The starting design is a 63-residue minibinder that lays two helices against a Cupin 2 conserved barrel domain-containing protein from the Microgenomates group.

Target sequence: MNAQKVIEELKKQYPGKNIIINDPDNPTEVICEVEPASLNPERSVAIAVLDSNVKHYHRLAKEIYEVIKGNLEITKEGKTYFLSPGEKLEIQPEEYHMAMGKETWVKVTSEPAWTSEDQIPIEEGTKFQ

Starting binder: SLMEAYLVADALAAELAKMYREAERGEGGYTPEERQEIIAFRRKELIPYMMFVKELRRLLAAQ

Modelled complex:
């Protein structure tokens, strides 16, 4: 994705909010922490602008994905959902999920608030096989 | 072994996370004080423990 353009748009809409890039050399997800965990440990809100993310799950958090702009393909527990602007999908704790889009803007609400410790990636190199 | 340590740690993390989620949903009849204690436990103990389990998982993947 064009991360520079995306960051400029996020800064314009959400001045002063923290912005996280998943991989500066090949950005596939840019996250703006609109209501971070430091503000309220029980609930967070982020805007994720994404092409893709890795398959993962959360131990604690329930998430709601809501498409703001673009279209989202999200796989949850092996089933694929296609979301248009205004549509939502709830992700329960321990549900494996991954998302794909084309610079798609998604509002992600998390209860409790999102933390990196609560996000468990499912990587090809995992030794449990 | 590292695998055995990870499996034990992961199982405990999953069980503690389940207890937290049950308490947060109002299951099990917790008082407001008990709920506050569980929220404090999440921050002080559970979140750091989950970070420890993630590190074990990372070390296994690096083998």
């Amino acid at each position: 994705m064009n991360a520079q353009k995306v960051i400029e748009e996020l800064k314009k809409q959400y001045p002063g909010k923290n912005i996280i890039i998943n991989d500066p050399d090949n950005p596939t997800e840019v996250i703006c922490e609109v209501e971070p965990a430091s503000l309220n440990p029980e609930r967070s809100v982020a805007i994720a602008v994404l092409d893709s993310n890795v398959k993962h799950y959360h131990r604690l958090a329930k998430e709601i994905y809501e498409v703001i702009k673009g279209n989202l393909e999200i796989t949850k527990e092996g089933k694929t959902y296609f979301l248009s602007p205004g549509e939502k999908l709830e992700i329960q704790p321990e549900e494996y999920h991954m998302a794909m889009g084309k610079e798609t803007w998604v509002k992600v609400t998390s209860e409790p608030a999102w933390t990196s410790e609560d996000q468990i990636p499912i990587e090809e190199g995992t030794k449990f096989q | 072994s590292l695998m055995e340590a990870y499996l034990v740690a992961d199982a405990l993390a999953a069980e503690l996370a389940k207890m937290y989620r049950e308490a947060e949903r109002g299951e099990g009849g917790y008082t407001p004080e008990e709920r506050q204690e569980i929220i404090a436990f999440r921050r002080k103990e559970l979140i750091p423990y989950m970070m420890f389990v993630k590190e074990l998982r990372r070390l296994l993947a690096a083998q």

Nothing here was assayed; all structures and effects on binding are computed. On the binder's first helix, Asp10 and Arg21 form salt bridges with target Arg59 and Glu94. On the second, Arg42 pairs with target Glu42, while Leu46 and Met50 lean on target Leu60. Residues near both ends of the binder gather around target Phe128.

## Mutant 1: I47R

Q: Is I47R predicted to be a stronger binder than the starting design?

A: No, a weaker one. Ile47, on the second helix, rests against target Glu117. Arginine could in principle pair with that acid, but the mutant has no reliably modelled placement, so the cause is unclear.

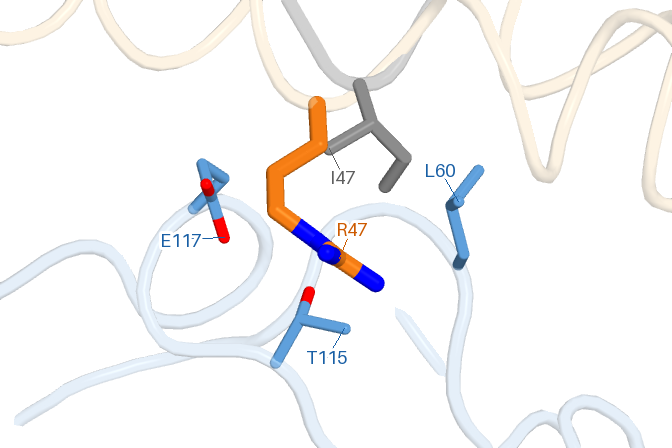
I47R overlaid on the earlier pose, with the old side chain gray, the new one orange, and target Leu60, Thr115 and Glu117 blue. Throughout, dashed lines are the polar contacts of just the one model drawn; the text counts only contacts that most of the models share.

## Mutant 2: D10Q and M50I

Q: I only have budget for predicted improvements. Does D10Q with M50I qualify?

A: It doesn't; predicted binding drops sharply. Glutamine removes the charge that Asp10 offers target Arg59. Isoleucine is shorter and more branched than Met50, which reaches target Arg59, Leu60, Glu117 and Asp118. The new contacts are uncertain, and either replacement could be responsible.

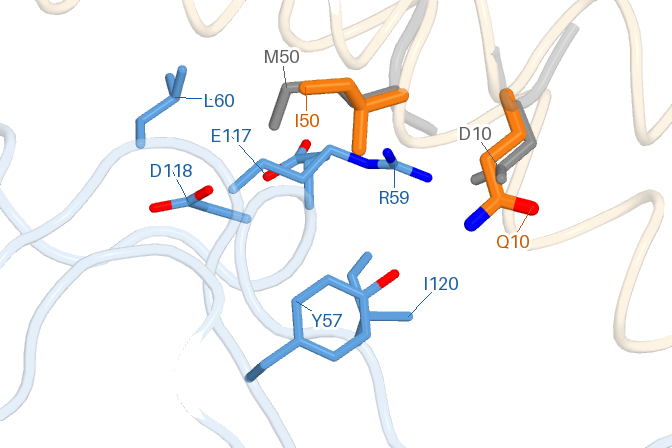
D10Q and M50I overlaid on the earlier pose, with target Tyr57, Arg59, Leu60, Glu117, Asp118 and Ile120.

## Mutant 3: L46P

Q: How does L46P affect affinity for the target?

A: Computed affinity decreases greatly. Leu46 makes a hydrophobic contact with target Leu60. Proline lacks a backbone amide hydrogen and probably distorts the second helix as well as giving up that packing. No dependable complex emerges.

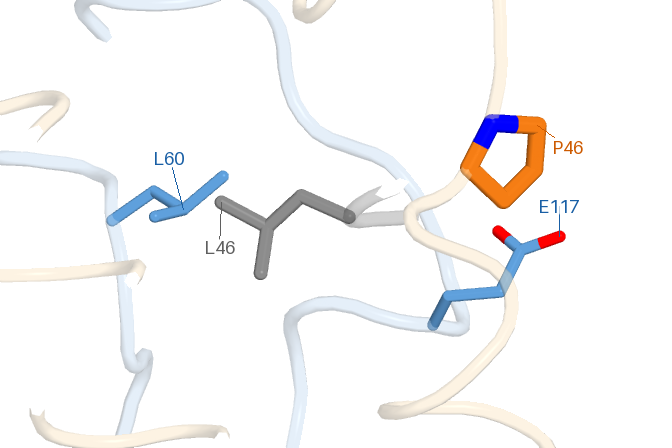
L46P overlaid on the earlier pose, with target Leu60 and Glu117.

## Mutant 4: Y6I

Q: Which label fits Y6I: beneficial, detrimental or neutral?

A: Strongly detrimental, by prediction. Tyr6, early in the first helix, lies against target Phe128. Isoleucine keeps hydrophobic character but may lack the broad aromatic surface this spot needs. How the mutant docks is unresolved.

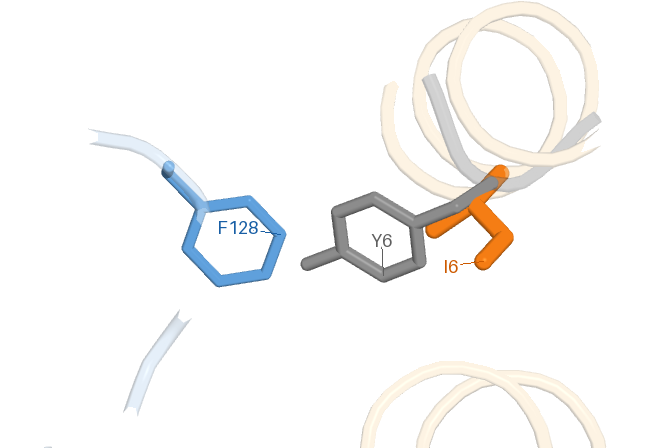
Y6I overlaid on the earlier pose, with target Phe128.

## Mutant 5: M50S

Q: Compared with the current lead, still the starting design, does M50S improve binding?

A: No, modelled binding declines steeply. Small, polar serine probably cannot fill the space that Met50 occupies beside target Arg59 and Leu60, although the mutant's own contacts are uncertain.

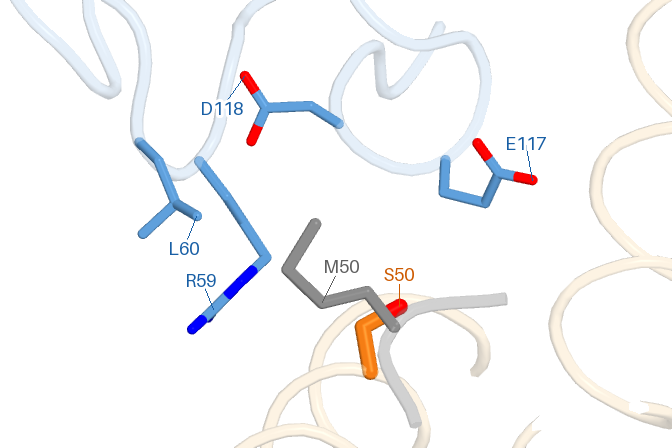
M50S with target Arg59, Leu60, Glu117 and Asp118.

## Mutant 6: M51A

Q: Is the M51A mutant a stronger binder?

A: Yes, it is predicted to be much stronger, and it becomes the current lead. Both side chains touch target Glu117 from the second helix, while neighboring binder Met50 loses its contact with that residue. The contacts do not explain so large a gain. Alanine favors helices, and its small size may relieve crowding.

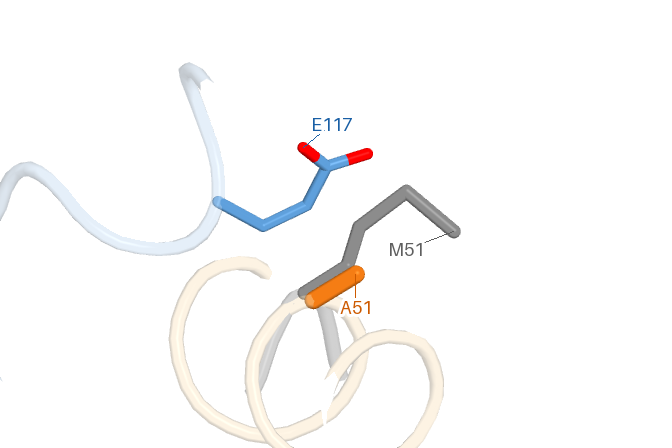
M51A with target Glu117.

## Mutant 7: R42Y

Q: If only improvements are worth making, does R42Y qualify?

A: It doesn't; expected binding falls a long way. Binder Arg42 forms a salt bridge with target Glu42, hydrogen-bonds to the backbone of target Pro41, and touches target Leu60 and Pro112. Tyrosine keeps only the Leu60 contact. Binder Glu24 no longer sits near the like-charged target Glu42, but that relief apparently cannot offset the losses.

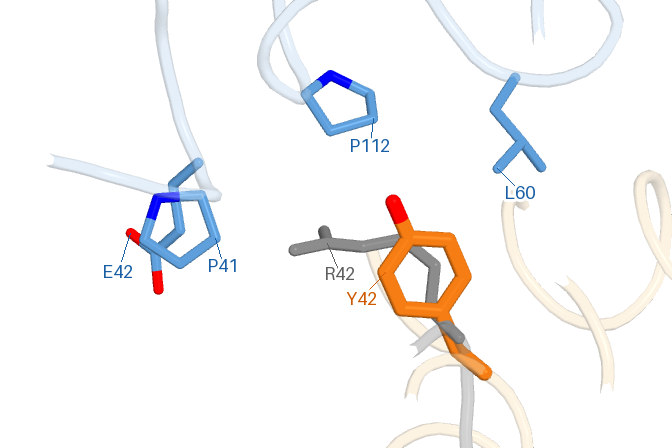
R42Y with target Pro41, Glu42, Leu60 and Pro112.

## Mutant 8: R42K

Q: What does R42K do to affinity?

A: Predicted affinity decreases greatly. Lysine retains the salt bridge to target Glu42 and the packing against target Leu60, but loses target Pro41 and Pro112. Farther off, binder Tyr6 and Leu60 both leave target Phe128. Charge alone seems insufficient, and arginine's longer reach and extra hydrogen-bond donors may help position the whole binder.

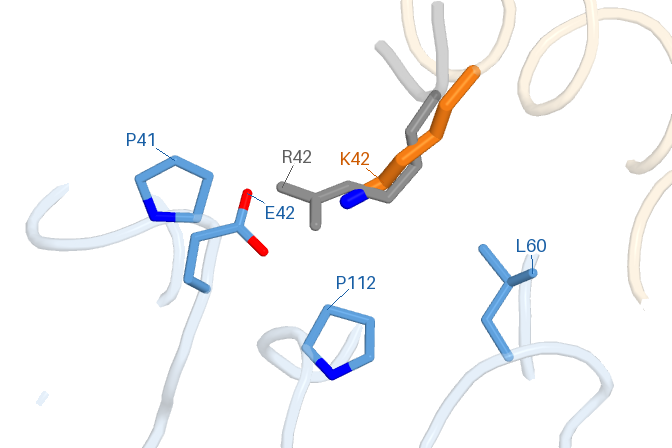
R42K with target Pro41, Glu42, Leu60 and Pro112.

## Mutant 9: A13Y

Q: Is A13Y beneficial, detrimental or neutral?

A: It is computed to be highly detrimental. Ala13, on the first helix, only grazes target Arg59 in the current lead. There may be no room for a tyrosine ring, though no trustworthy arrangement is available to confirm a clash.

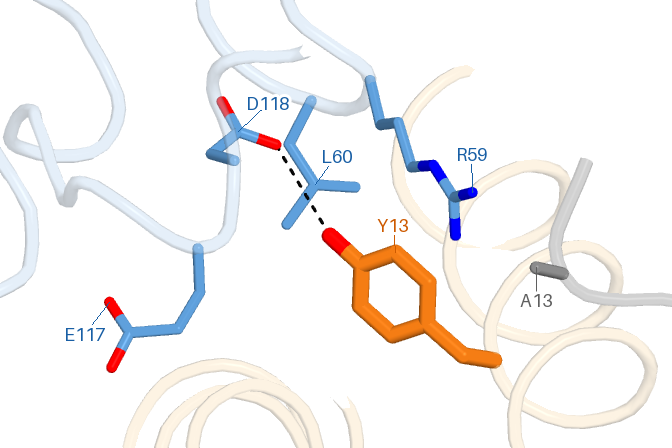
A13Y with target Arg59, Leu60, Glu117 and Asp118.

## Mutant 10: A14R and E15V

Q: Against the current lead, does A14R with E15V improve binding?

A: Yes, predicted binding improves, and both first-helix replacements are carried forward with M51A. Ala14 merely brushes target Arg59, whereas Arg14 reaches target Glu94 and forms a salt bridge. Position 15 makes no lasting target contact as either glutamate or valine. The new charge pair is a plausible cause, but neither replacement is tested alone.

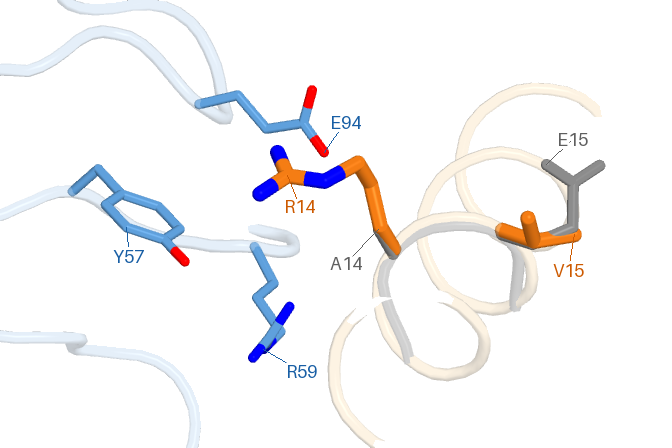
A14R and E15V with target Tyr57, Arg59 and Glu94.

## Mutant 11: R42Y

Q: Does R42Y give a stronger binder when made in this lead?

A: No, it is again predicted to be weaker, though by less than before. Tyrosine holds none of arginine's contacts with target Pro41, Glu42, Leu60 and Pro112, and binder Ala51 parts from target Glu117. A neutral ring seems a poor match for this acidic loop in either background.

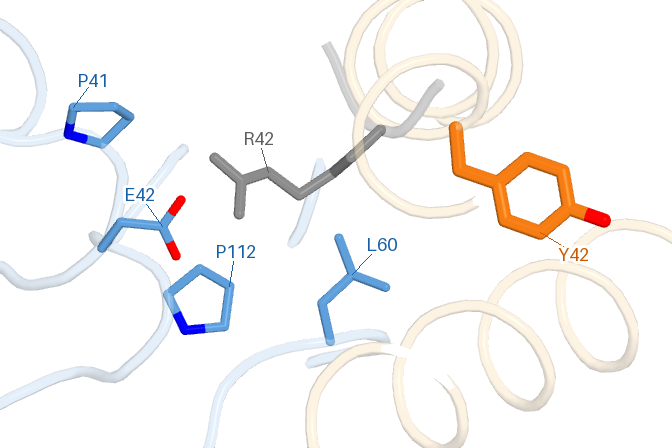
R42Y beside target Pro41, Glu42, Leu60 and Pro112.

## Mutant 12: M50Q

Q: Does M50Q qualify for a budget reserved for improvements?

A: It doesn't; computed binding goes far down. Met50 now lies against target Arg59, Leu60 and Asp118. Glutamine has similar length but a polar tip, which suggests that methionine's nonpolar character matters as well as its reach. The mutant's placement is uncertain.

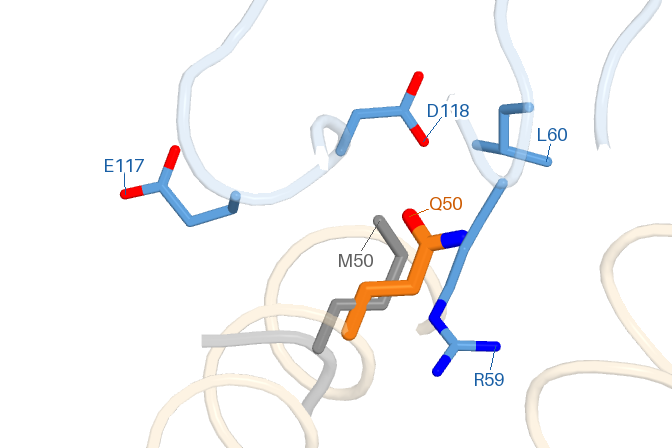
M50Q with target Arg59, Leu60, Glu117 and Asp118.

## Mutant 13: M3E and K54R

Q: What is the combined effect of M3E and K54R on affinity?

A: Modelled affinity decreases sharply. Near the binder's N terminus, Met3 touches target Phe128, and glutamate lets go of it. On the second helix, Lys54 hydrogen-bonds to the backbones of target Ser116 and Gln119. Arginine keeps only the Ser116 bond, while packing against target Ser116, Glu117 and Ile120. Binder Arg21 also gains packing with target Glu94. Either loss may outweigh the added contacts, and the replacements cannot be judged separately.

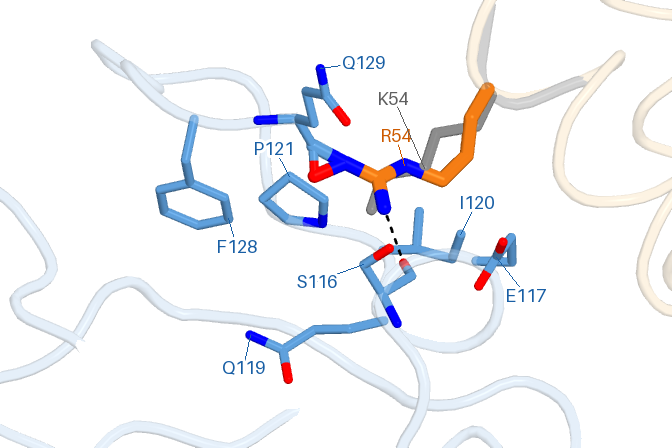
K54R with target Ser116, Glu117, Gln119, Ile120, Pro121, Phe128 and Gln129.

## Mutant 14: M50R

Q: Would you call M50R beneficial, detrimental or neutral?

A: Severely detrimental in the prediction. Target Glu117 and Asp118 might seem to invite a positive charge, but Met50 also lies against target Arg59 and Leu60. Repulsion or the cost of burying a charge could be at work, though no convincing bound arrangement emerges.

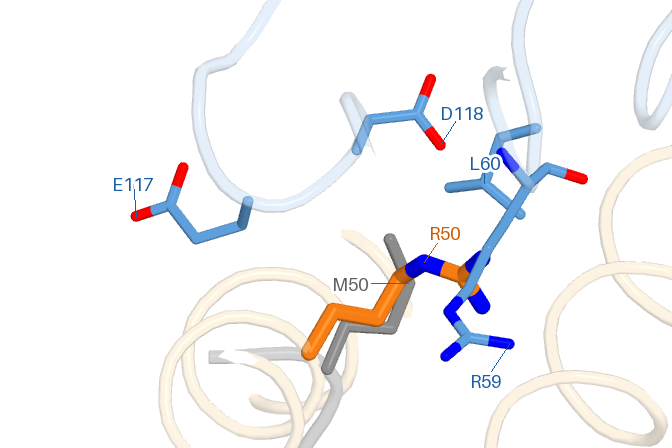
M50R overlaid on the earlier pose, with target Arg59, Leu60, Glu117 and Asp118.

## Mutant 15: I39L

Q: Could you tell me whether I39L improves on the current lead?

A: Yes, predicted binding improves, and the replacement is kept. Both residues touch target Glu42 from the second helix, so the contacts offer no explanation. Leucine branches farther from the backbone and generally suits helices better, which may steady the turn before binder Arg42.

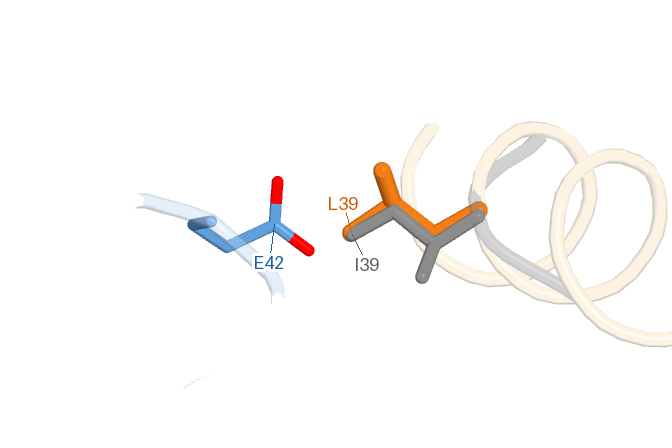
I39L with target Glu42.

## Mutant 16: M3L

Q: Is the M3L mutant a stronger binder?

A: No, it is expected to bind about as well, so Met3 stays. In the current lead, methionine only skims target Phe128, and leucine makes no persistent target contact. That marginal touch appears to contribute little.

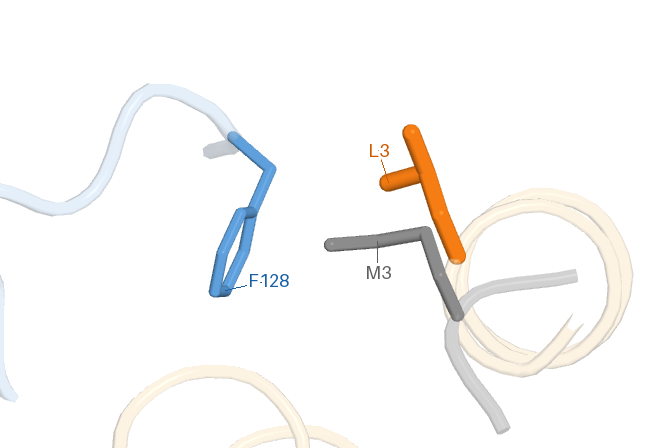
M3L with target Phe128.

## What this target wants

The best design overall carries A14R, E15V, I39L and M51A. It is predicted to bind far better than the start, with a confidently modelled interface.

Final binder: SLMEAYLVADALARVLAKMYREAERGEGGYTPEERQEILAFRRKELIPYMAFVKELRRLLAAQ

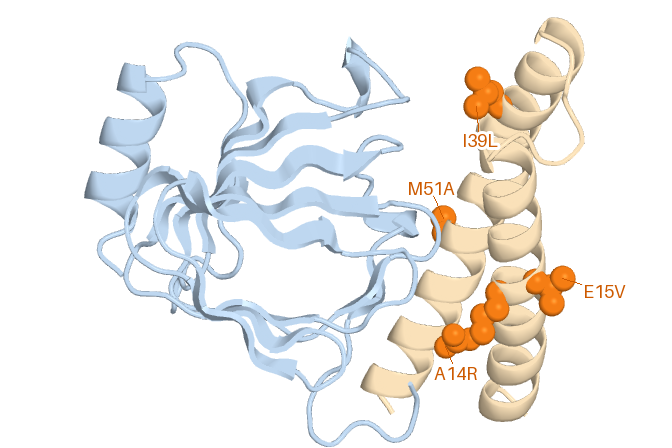
The final complex, with the target pale blue, the binder pale orange, and side chains that differ from the start as orange spheres.

On the binder's second helix, the predictions favor arginine at 42 to engage both target Glu42 and the Pro41 backbone. They also favor nonpolar Leu46, Ile47 and Met50 across the patch formed by target Arg59, Leu60, Glu117 and Asp118, with a small alanine at 51 and leucine at 39. Binder Lys54 and Arg57 hydrogen-bond to the target backbone, though their individual contributions are untested.

On the first helix, they favor aromatic Tyr6 against target Phe128 and small Ala13 beside target Arg59. Binder Asp10 and Arg21 keep their salt bridges to target Arg59 and Glu94. Arg14 and Val15 are favored as a pair. In the final complex, however, Arg14 hydrogen-bonds to target Tyr57 and the Gln129 backbone, close to the like-charged target Arg59, so its earlier salt bridge is not a fixed feature.

The predictions argue against lysine or tyrosine at binder position 42, polar or charged residues at 50, proline at 46, arginine at 47, isoleucine at 6 and a bulky ring at 13. They also disfavor D10Q combined with M50I, and M3E combined with K54R.